Questions for a Two-Helix Binder on YscO

How does a small protein hold a surface that is oily in one place and charged in the next? The target is YscO from Thalassomonas, a component of the type III secretion apparatus, through which bacteria export proteins. The site lies mostly on helices. Ile52, Tyr56, Ile59, Ile60, Leu69 and Phe72 offer greasy or aromatic surface, while Lys53, Lys80, Lys85 and Glu63 carry charge. A binder must cover the first group without leaving the second unanswered. All structures and effects here are computed by a model; no experiment has confirmed them.

Target sequence: MIDKLQQIKIIHEQKASTELAKAKQQKLDAEQHLSRCRTELEQYMLWQQEEIKRRYQEIIGREMKMDELSDFNHEISGYKIKQVKLEQDIEQAQQALEQQIQALQHAESAYAYAQKQCQKYAELSRVESAKQQKLANLLEDQALDDFKVRAPVAIG

The starting binder has 68 residues and meets the target with two helices. Each mutant is compared with the parent, meaning the best design so far.

Starting binder sequence: DDDEARREAILALIERALERTDKMNKAAIAALRASGGGSDREIERVIMQTNLFALMDLYNQALARRRA

The predicted pose of the binder on its target:
């Protein structure tokens, strides 16, 4: 009975250990994804700032038709729209990382609990095994004593 | 030299306008999201409107500097 419960607790601890390792890797992956998103925005912003300045310098001081200004605005707005999408990617990556932090905390707690259960049932199994061994030794000693008493002292 | 100073003034004007436009875009997007909006199309429309306003303002300022 106790040995079966101990085996079950060992299996549960092993599963919790695997889930903890998975949660650690998932947090690391989320951290790396967030870092990539931040780098992409940073690189894009360096390019965008110089490109927009260059485009404005091309048109500044020129007399332009409204159609030309509208086309230019469309192009510049496209650059800003991409910036907003990259910023949204960072927000989403931050939220995903927070979710993985919470999942890791839960996996850590589950593993700690499984470890305590495994330790508890390992100790109970040792105590029960020691009790059964003492009983077996006592019964063997009694059988040997009974045999020695019954054995005839035929030598006379 | 007057030509170099004029060019530096135009560059400074552009930089100030771009910084102001960025602040206006962020504020407009934030207001849109606070009101429960913020679909991709709504954000695109707000950016286009804000940038057009800022472009027209910069264009008129640049024309005034060219004639002065």
């Amino acid at each position: 009975m106790i040995d079966k419960l101990q085996q079950i607790k060992i299996i549960h601890e092993q599963k919790a250990s695997t889930e903890l390792a998975k949660a650690k890797q998932q947090k690391l992956d989320a951290e790396q994804h967030l870092s990539r998103c931040r780098t992409e925005l940073e690189q894009y912003m360096l390019w965008q700032q110089e490109e927009i300045k260059r485009r404005y310098q091309e048109i500044i001081g020129r007399e332009m038709k409204m159609d030309e200004l509208s086309d230019f605005n469309h192009e510049i707005s496209g650059y800003k729209i991409k910036q907003v999408k990259l910023e949204q990617d960072i927000e989403q990556a931050q939220q995903a990382l927070e979710q993985q932090i919470q999942a890791l905390q839960h996996a850590e707690s589950a593993y700690a609990y499984a470890q305590k259960q495994c330790q508890k049932y390992a100790e109970l199994s040792r105590v029960e095994s020691a009790k059964q061994q003492k009983l077996a030794n006592l019964l063997e000693d009694q059988a040997l004593d009974d045999f020695k008493v019954r054995a005839p002292v035929a030598i006379g | 030299d007057d030509d170099e100073a004029r060019r530096e003034a135009i560059l400074a004007l552009i930089e100030r306008a771009l910084e102001r436009t960025d602040k206006m875009n962020k504020a407009a997007i934030a207001a849109l999201r606070a009101s429960g909006g913020g679909s991709d199309r709504e954000i695109e429309r707000v950016i286009m409107q804000t940038n057009l306003f800022a472009l027209m303002d910069l264009y008129n300022q640049a024309l005034a500097r060219r004639r002065a």

1. What if three nearby residues on the second helix change together? The mutant has glutamate in place of Leu58, isoleucine in place of Tyr59 and valine in place of Leu63. In the parent, Leu58 lies against the target's Tyr56 and Ile60. Tyr59 touches Glu63, Met64 and Leu69, and its side chain hydrogen-bonds to the backbone of Met64. Leu63 rests on Glu63.
Prediction: binding is greatly reduced, and the parent stays. Glu58 and Val63 hold no steady target contact, and Ile59 keeps only Leu69. A charged side chain probably suits the greasy patch at 58 poorly, though the three effects are not separated.

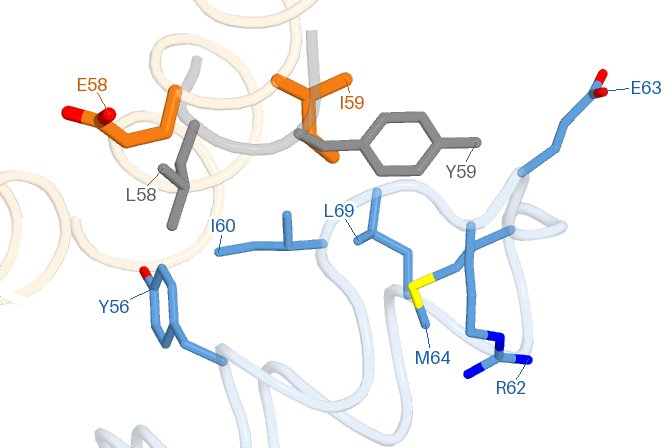
Close-up of isoleucine in place of Tyr59 and glutamate in place of Leu58 (old side chains gray, new ones orange), near the target's Tyr56, Ile60, Glu63, Met64 and Leu69 (blue). Only one of the repeated predictions is pictured each time, with dashes for its possible hydrogen bonds; a bond that most other predictions lack is treated as absent in the text.

2. Can the second helix take subtler changes? This mutant has valine in place of Ile43, glutamine in place of Leu55 and methionine in place of Leu58. Ile43 only grazes the target's Val84 and Gln88; Leu55 sits among Tyr56, Leu69, Phe72 and Asn73; Leu58 covers Tyr56 and Ile60.
Prediction: the mutant ranks far worse, so the parent is kept. Gln55 gains hydrogen bonds to Asn73 but loses Leu69, and Met58 loses Ile60. Perhaps a polar side chain pays too much to be buried among greasy neighbors, but the substitutions came together.

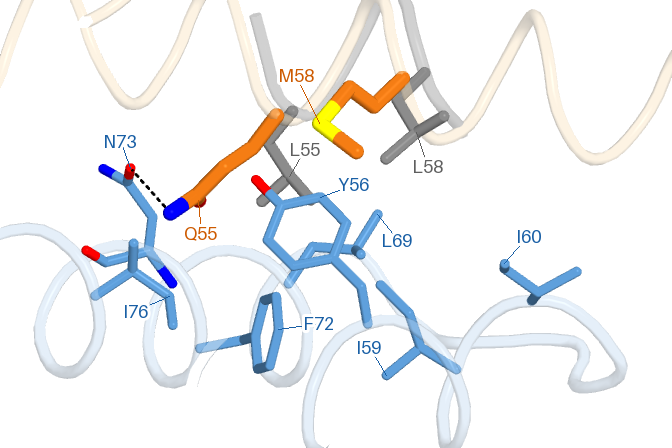
Close-up of glutamine in place of Leu55 and methionine in place of Leu58, near the target's Tyr56, Ile60, Leu69, Phe72 and Asn73.

3. Does a single hydrogen bond matter? Asn51, on the second helix, makes one to the target's Ser77. The mutant has serine in place of Asn51.
Prediction: binding is essentially unchanged, and the parent remains. Ser51 hydrogen-bonds to Asn73 instead. One small polar residue seems able to stand in for the other.

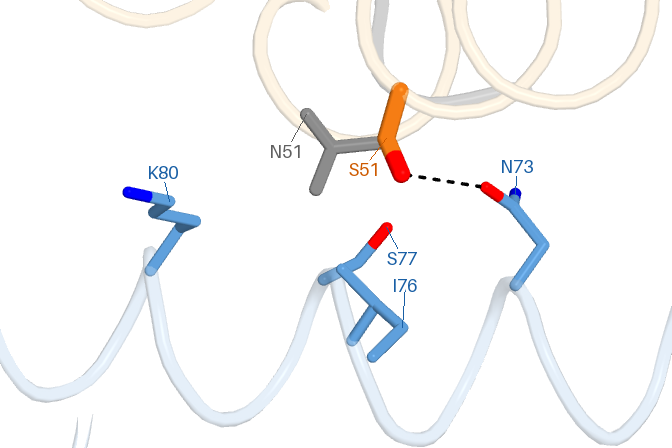
Close-up of serine in place of Asn51, near the target's Asn73 and Ser77.

4. How much does the length of an acid count? Glu44, on the second helix, touches the target's Ile81 and forms a salt bridge with Lys85. The mutant has aspartate in place of Glu44.
Prediction: no real change, so the parent stands. Asp44 still touches Ile81 but no longer pairs with Lys85, probably because its side chain is shorter. The calculation seems to put little weight on that salt bridge.

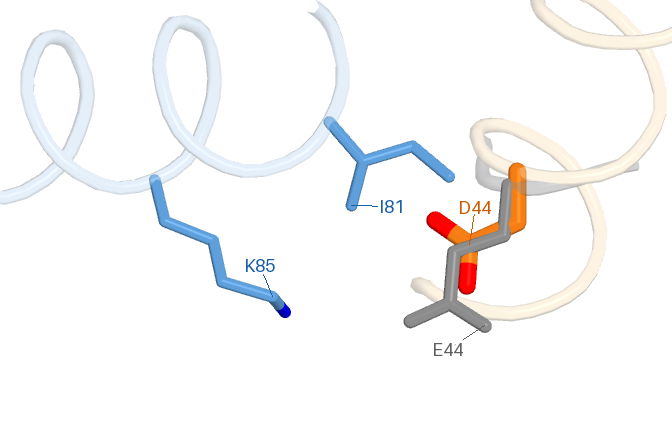
Close-up of aspartate in place of Glu44, near the target's Ile81 and Lys85.

5. What if a charged residue turns greasy? Arg66, late in the second helix, lies on the target's Gly61 and hydrogen-bonds to its backbone. The mutant has leucine in place of Arg66.
Prediction: the mutant ranks about level with the parent, which is retained. Leu66 makes only slight contact with Gly61 and cannot replace the hydrogen bond, so that bond appears to contribute little here.

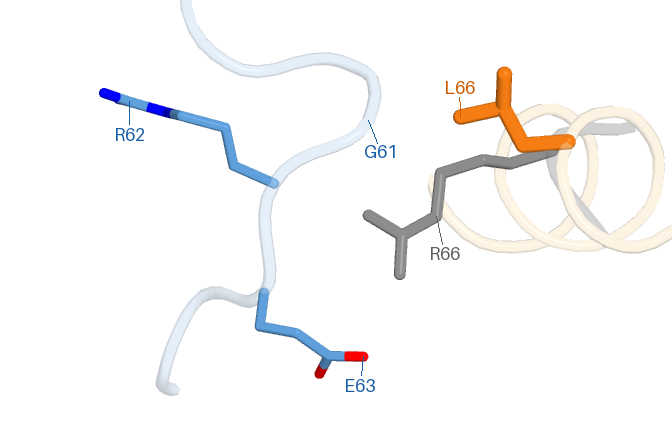
Close-up of leucine in place of Arg66, near the target's Gly61, Arg62 and Glu63.

6. Can a smaller side chain serve on the first helix? Leu18 touches the target's Ile52, Lys53 and Tyr56. The mutant has valine in place of Leu18.
Prediction: the substitution is favored by the calculation, and this mutant becomes the parent. Yet Val18 keeps only Tyr56, and Leu55 also loses its contact there. The contacts do not explain the gain.

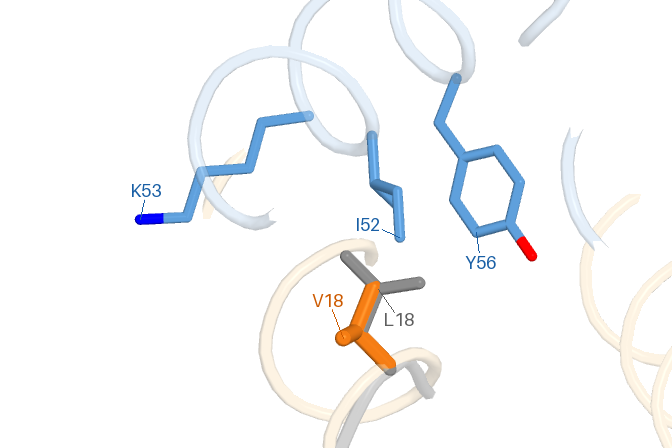
Close-up of valine in place of Leu18, near the target's Ile52, Lys53 and Tyr56.

7. Would an aromatic ring do more at position 55? In the new parent, Leu55 on the second helix touches the target's Leu69, Phe72 and Asn73. The mutant has phenylalanine in place of Leu55.
Prediction: the substitution is predicted to impair binding, and the parent holds. Phe55 gains Tyr56 and Ile59 and keeps Leu69 and Phe72, but leaves Asn73. The larger ring may simply fit less well, despite its wider reach.

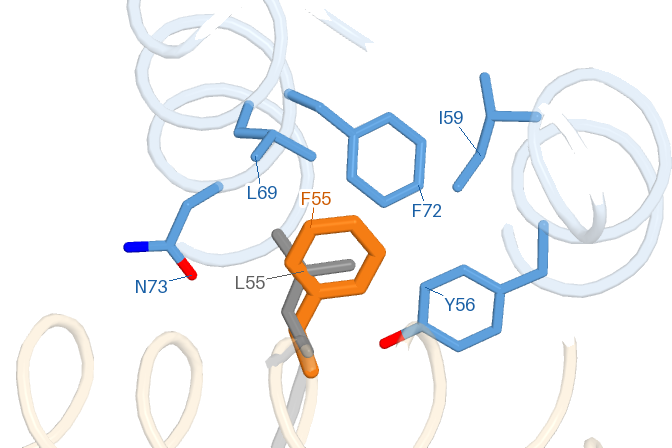
Close-up of phenylalanine in place of Leu55, near the target's Tyr56, Ile59, Leu69, Phe72 and Asn73.

8. Do more polar contacts mean a better binder? The mutant has glutamine in place of Thr21 on the first helix, with aspartate in place of Asn51 and histidine in place of Leu63 on the second. Thr21 has no steady contact, Asn51 hydrogen-bonds to the target's Ser77, and Leu63 brushes Gly61, Arg62 and Glu63.
Prediction: strongly disfavored by the calculation; the parent is unchanged. Gln21 hydrogen-bonds to Tyr56 and Lys80, Asp51 keeps Ser77 and forms a salt bridge with Lys80, and His63 hydrogen-bonds to the backbone of Arg62. Meanwhile Asp22 loses its own salt bridge with Lys80. These contacts do not account for so large a drop.

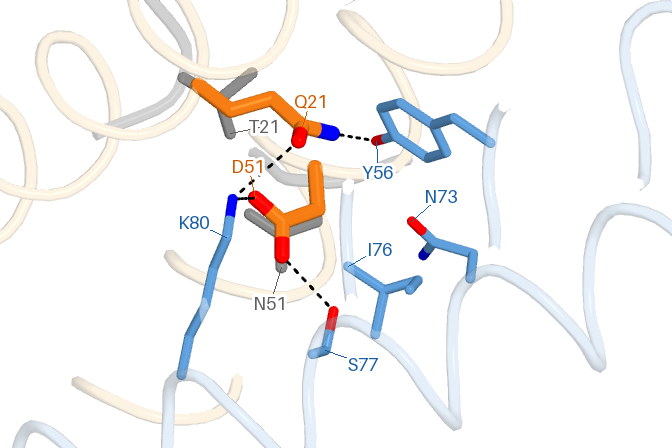
Close-up of aspartate in place of Asn51 and glutamine in place of Thr21, near the target's Tyr56, Ser77 and Lys80.

9. What if the second helix becomes greasier? The mutant has leucine in place of Glu44, tyrosine in place of Met56 and leucine in place of Arg66. Glu44 touches the target's Ile81, Met56 covers Met66 and Leu69, and Arg66 contacts Gly61 and hydrogen-bonds to its backbone.
Prediction: binding is sharply reduced, and the parent survives. Leu44 keeps Ile81, the binder's new Tyr56 loses Leu69, and Leu66 hardly meets Gly61. Since leucine at 66 was neutral alone in the starting design, the other two substitutions are the likelier cause, though neither is isolated.

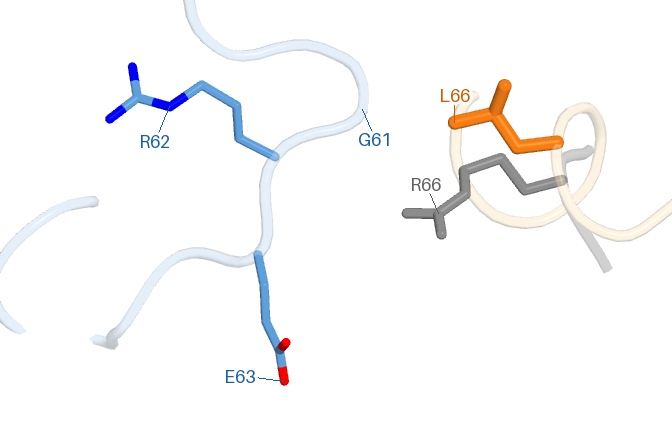
Close-up of leucine in place of Arg66, near the target's Gly61, Arg62 and Glu63.

10. Can both helices be altered at once? The mutant has leucine in place of Glu15 and lysine in place of Val18 on the first helix, and proline in place of Leu55 on the second. Glu15 forms a salt bridge with the target's Lys53, Val18 touches Tyr56, and Leu55 meets Leu69, Phe72 and Asn73.
Prediction: the mutant ranks far worse, leaving the parent in place. Leu15 touches Lys53 without pairing its charge, Lys18 moves to Ile52, and Pro55 keeps only Asn73. Proline commonly disrupts helices, which may contribute, but the three effects cannot be divided.

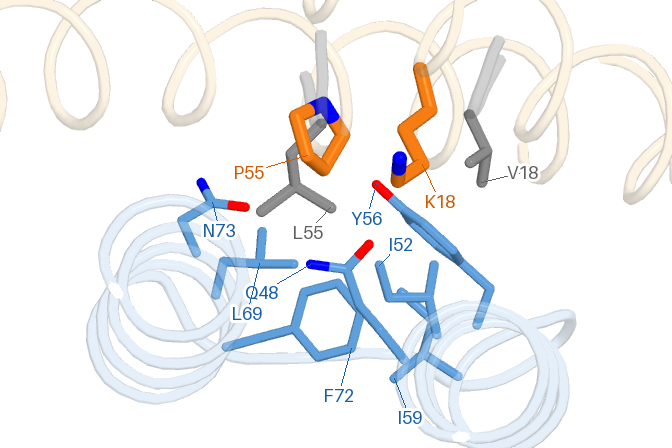
Close-up of proline in place of Leu55 and lysine in place of Val18, near the target's Ile52, Tyr56, Leu69, Phe72 and Asn73.

11. Is trimming greasy side chains harmless? The mutant has valine in place of Ile10 and alanine in place of Ile29 on the first helix, and isoleucine in place of Tyr59 on the second. Ile10 lies on the target's Ile60, Ile29 grazes Val84, and Tyr59 touches Glu63, Met64 and Leu69 while hydrogen-bonding to the backbone of Met64.
Prediction: a large loss in predicted binding, so the parent continues. Val10 keeps Ile60, Ala29 has no steady contact, and Ile59 retains only Leu69. Isoleucine cannot make tyrosine's side-chain hydrogen bond, a plausible but unisolated cause.

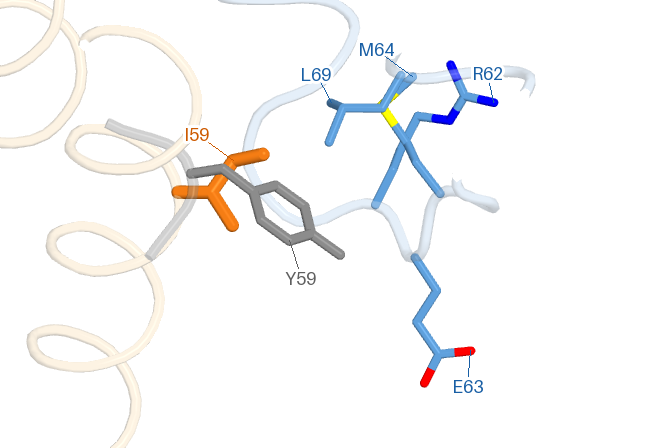
Close-up of isoleucine in place of Tyr59, near the target's Glu63, Met64 and Leu69.

12. Does sulfur matter at position 48? Met48, on the second helix, touches the target's His74 and Ser77, and its backbone hydrogen-bonds to Asn73. The mutant has leucine in place of Met48.
Prediction: binding is unchanged, and so is the parent. Leu48 makes the same contacts, as might be expected from two greasy side chains of similar size.

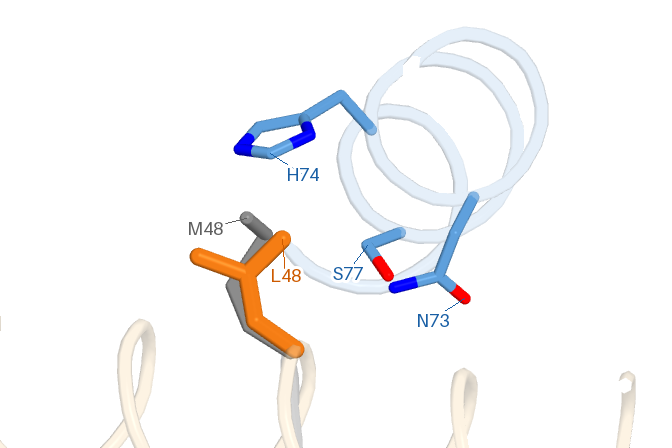
Close-up of leucine in place of Met48, near the target's Asn73, His74 and Ser77.

13. What if position 59 has no side chain to offer? The mutant has methionine in place of Leu13 on the first helix, with glycine in place of Tyr59 and leucine in place of Arg66 on the second. Leu13 grazes the target's Ile60; Tyr59 touches Glu63, Met64 and Leu69 and hydrogen-bonds to the backbone of Met64; Arg66 contacts Gly61 and bonds to its backbone.
Prediction: the mutant ranks worse, and the parent is kept. None of the three new residues holds a steady target contact. The loss of tyrosine's ring and hydrogen bond is a likely contributor, not a proven one.

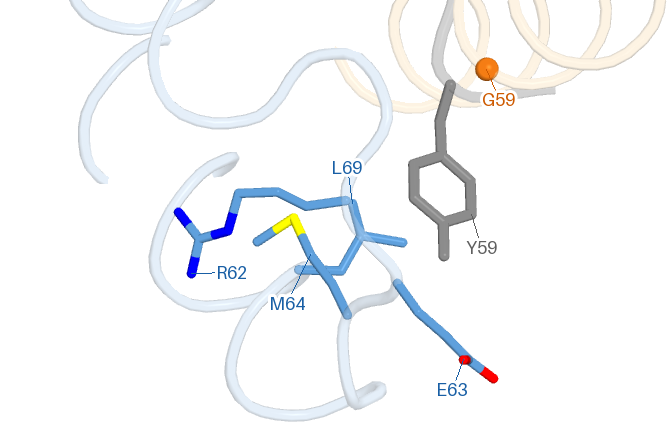
Close-up of glycine in place of Tyr59, near the target's Glu63, Met64 and Leu69.

14. Would a ring help on the first helix? Ile14 touches the target's Tyr56, Gln57 and Ile60. The mutant has tyrosine in place of Ile14.
Prediction: binding is reduced, so the parent stays. Tyr14 keeps only the target's Tyr56, while Ala62 loses Ile60. The bulkier side chain probably fits this spot less well.

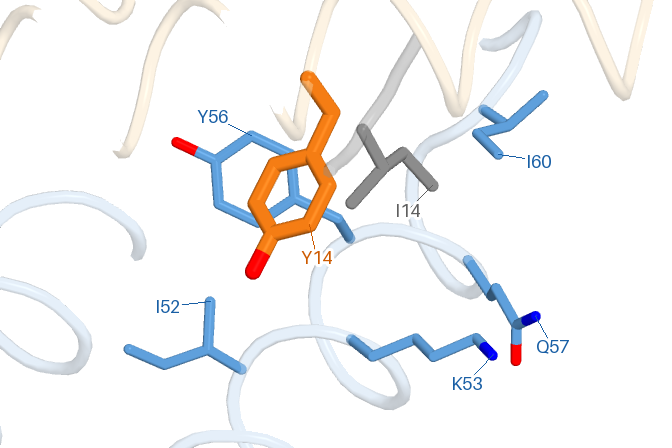
Close-up of tyrosine in place of Ile14, near the target's Tyr56, Gln57 and Ile60.

15. Does the far end of the first helix matter? Arg33 makes only slight contact with the target's Val84 and Gln88. The mutant has histidine in place of Arg33.
Prediction: next to no difference, and the parent is retained. His33 has no steady contact, and there was little to lose.

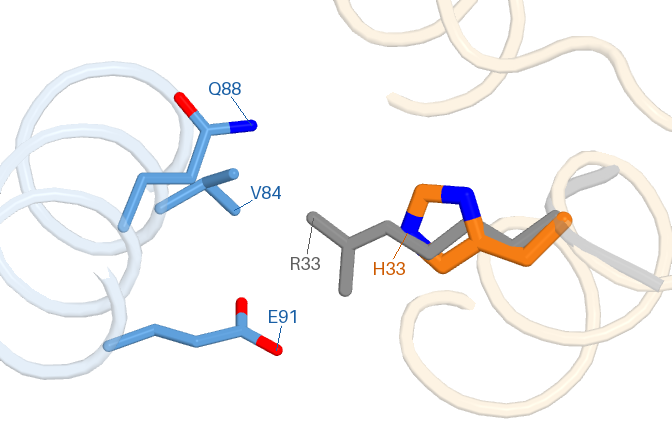
Close-up of histidine in place of Arg33, near the target's Val84 and Gln88.

16. Can a new charge and a new ring work together? The mutant has aspartate in place of Lys26 on the first helix, with methionine in place of Leu52 and phenylalanine in place of Leu58 on the second. Lys26 has no steady contact, Leu52 touches the target's Asn73 and hydrogen-bonds to it through its backbone, and Leu58 covers Tyr56 and Ile60.
Prediction: the mutant ranks better and becomes the parent. Asp26 forms a salt bridge with Lys80, Met52 keeps both contacts with Asn73, and Phe58 adds Ile59 to Tyr56 and Ile60. Exchanging a positive charge for a negative one near Lys80 is a sensible partial reason, but no single substitution can claim the gain.

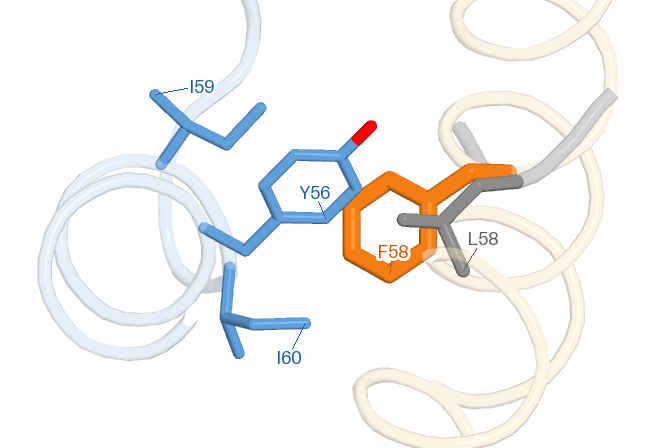
Close-up of phenylalanine in place of Leu58, near the target's Tyr56, Ile59 and Ile60.

This last mutant is the overall best by prediction. It differs from the start by Val18, Asp26, Met52 and Phe58.

Final binder sequence: DDDEARREAILALIERAVERTDKMNDAAIAALRASGGGSDREIERVIMQTNMFALMDFYNQALARRRA

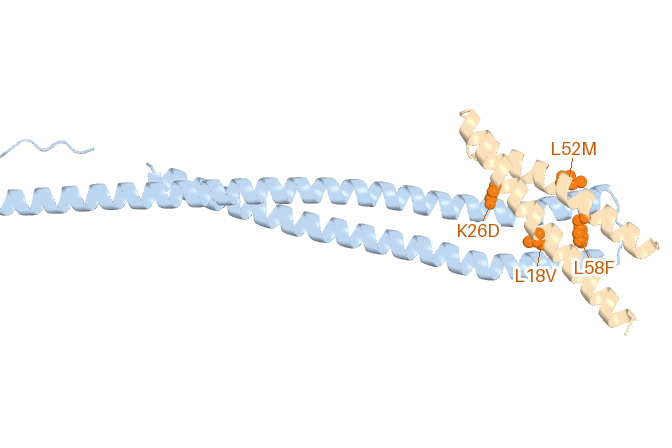
The whole final complex, with the target pale blue, the binder pale orange and the side chains that differ from the start shown as orange spheres.

What, then, does this target want from a binder? The predictions favor a greasy core from both helices: Ile10, Ile14 and Val18 on the first, Leu55, Met56 and Phe58 on the second, set against the target's Ile52, Tyr56, Ile59, Ile60, Met66, Leu69 and Phe72. Shape matters as well as greasiness. Alone, valine improves on leucine at 18, while tyrosine at 14 and phenylalanine at 55 are disfavored. Phenylalanine at 58 belongs to a favored trio, whereas glutamate and methionine there appear only in disfavored ones.

Tyr59 looks worth keeping, since every mutant that replaces it ranks worse, though always alongside other changes. Near Lys80, the predictions favor acids, with Asp22 and Asp26 both pairing with it in the final model. Some positions are forgiving when changed alone: serine at 51, aspartate at 44, leucine at 48 or 66, and histidine at 33 make little difference.

What is best avoided? Polar or charged side chains in the greasy core, and proline within a helix, occur only in mutants that rank far worse, though never by themselves. Nor should contacts simply be tallied: Val18 touches less than leucine and ranks better, while Phe55 reaches further and ranks worse.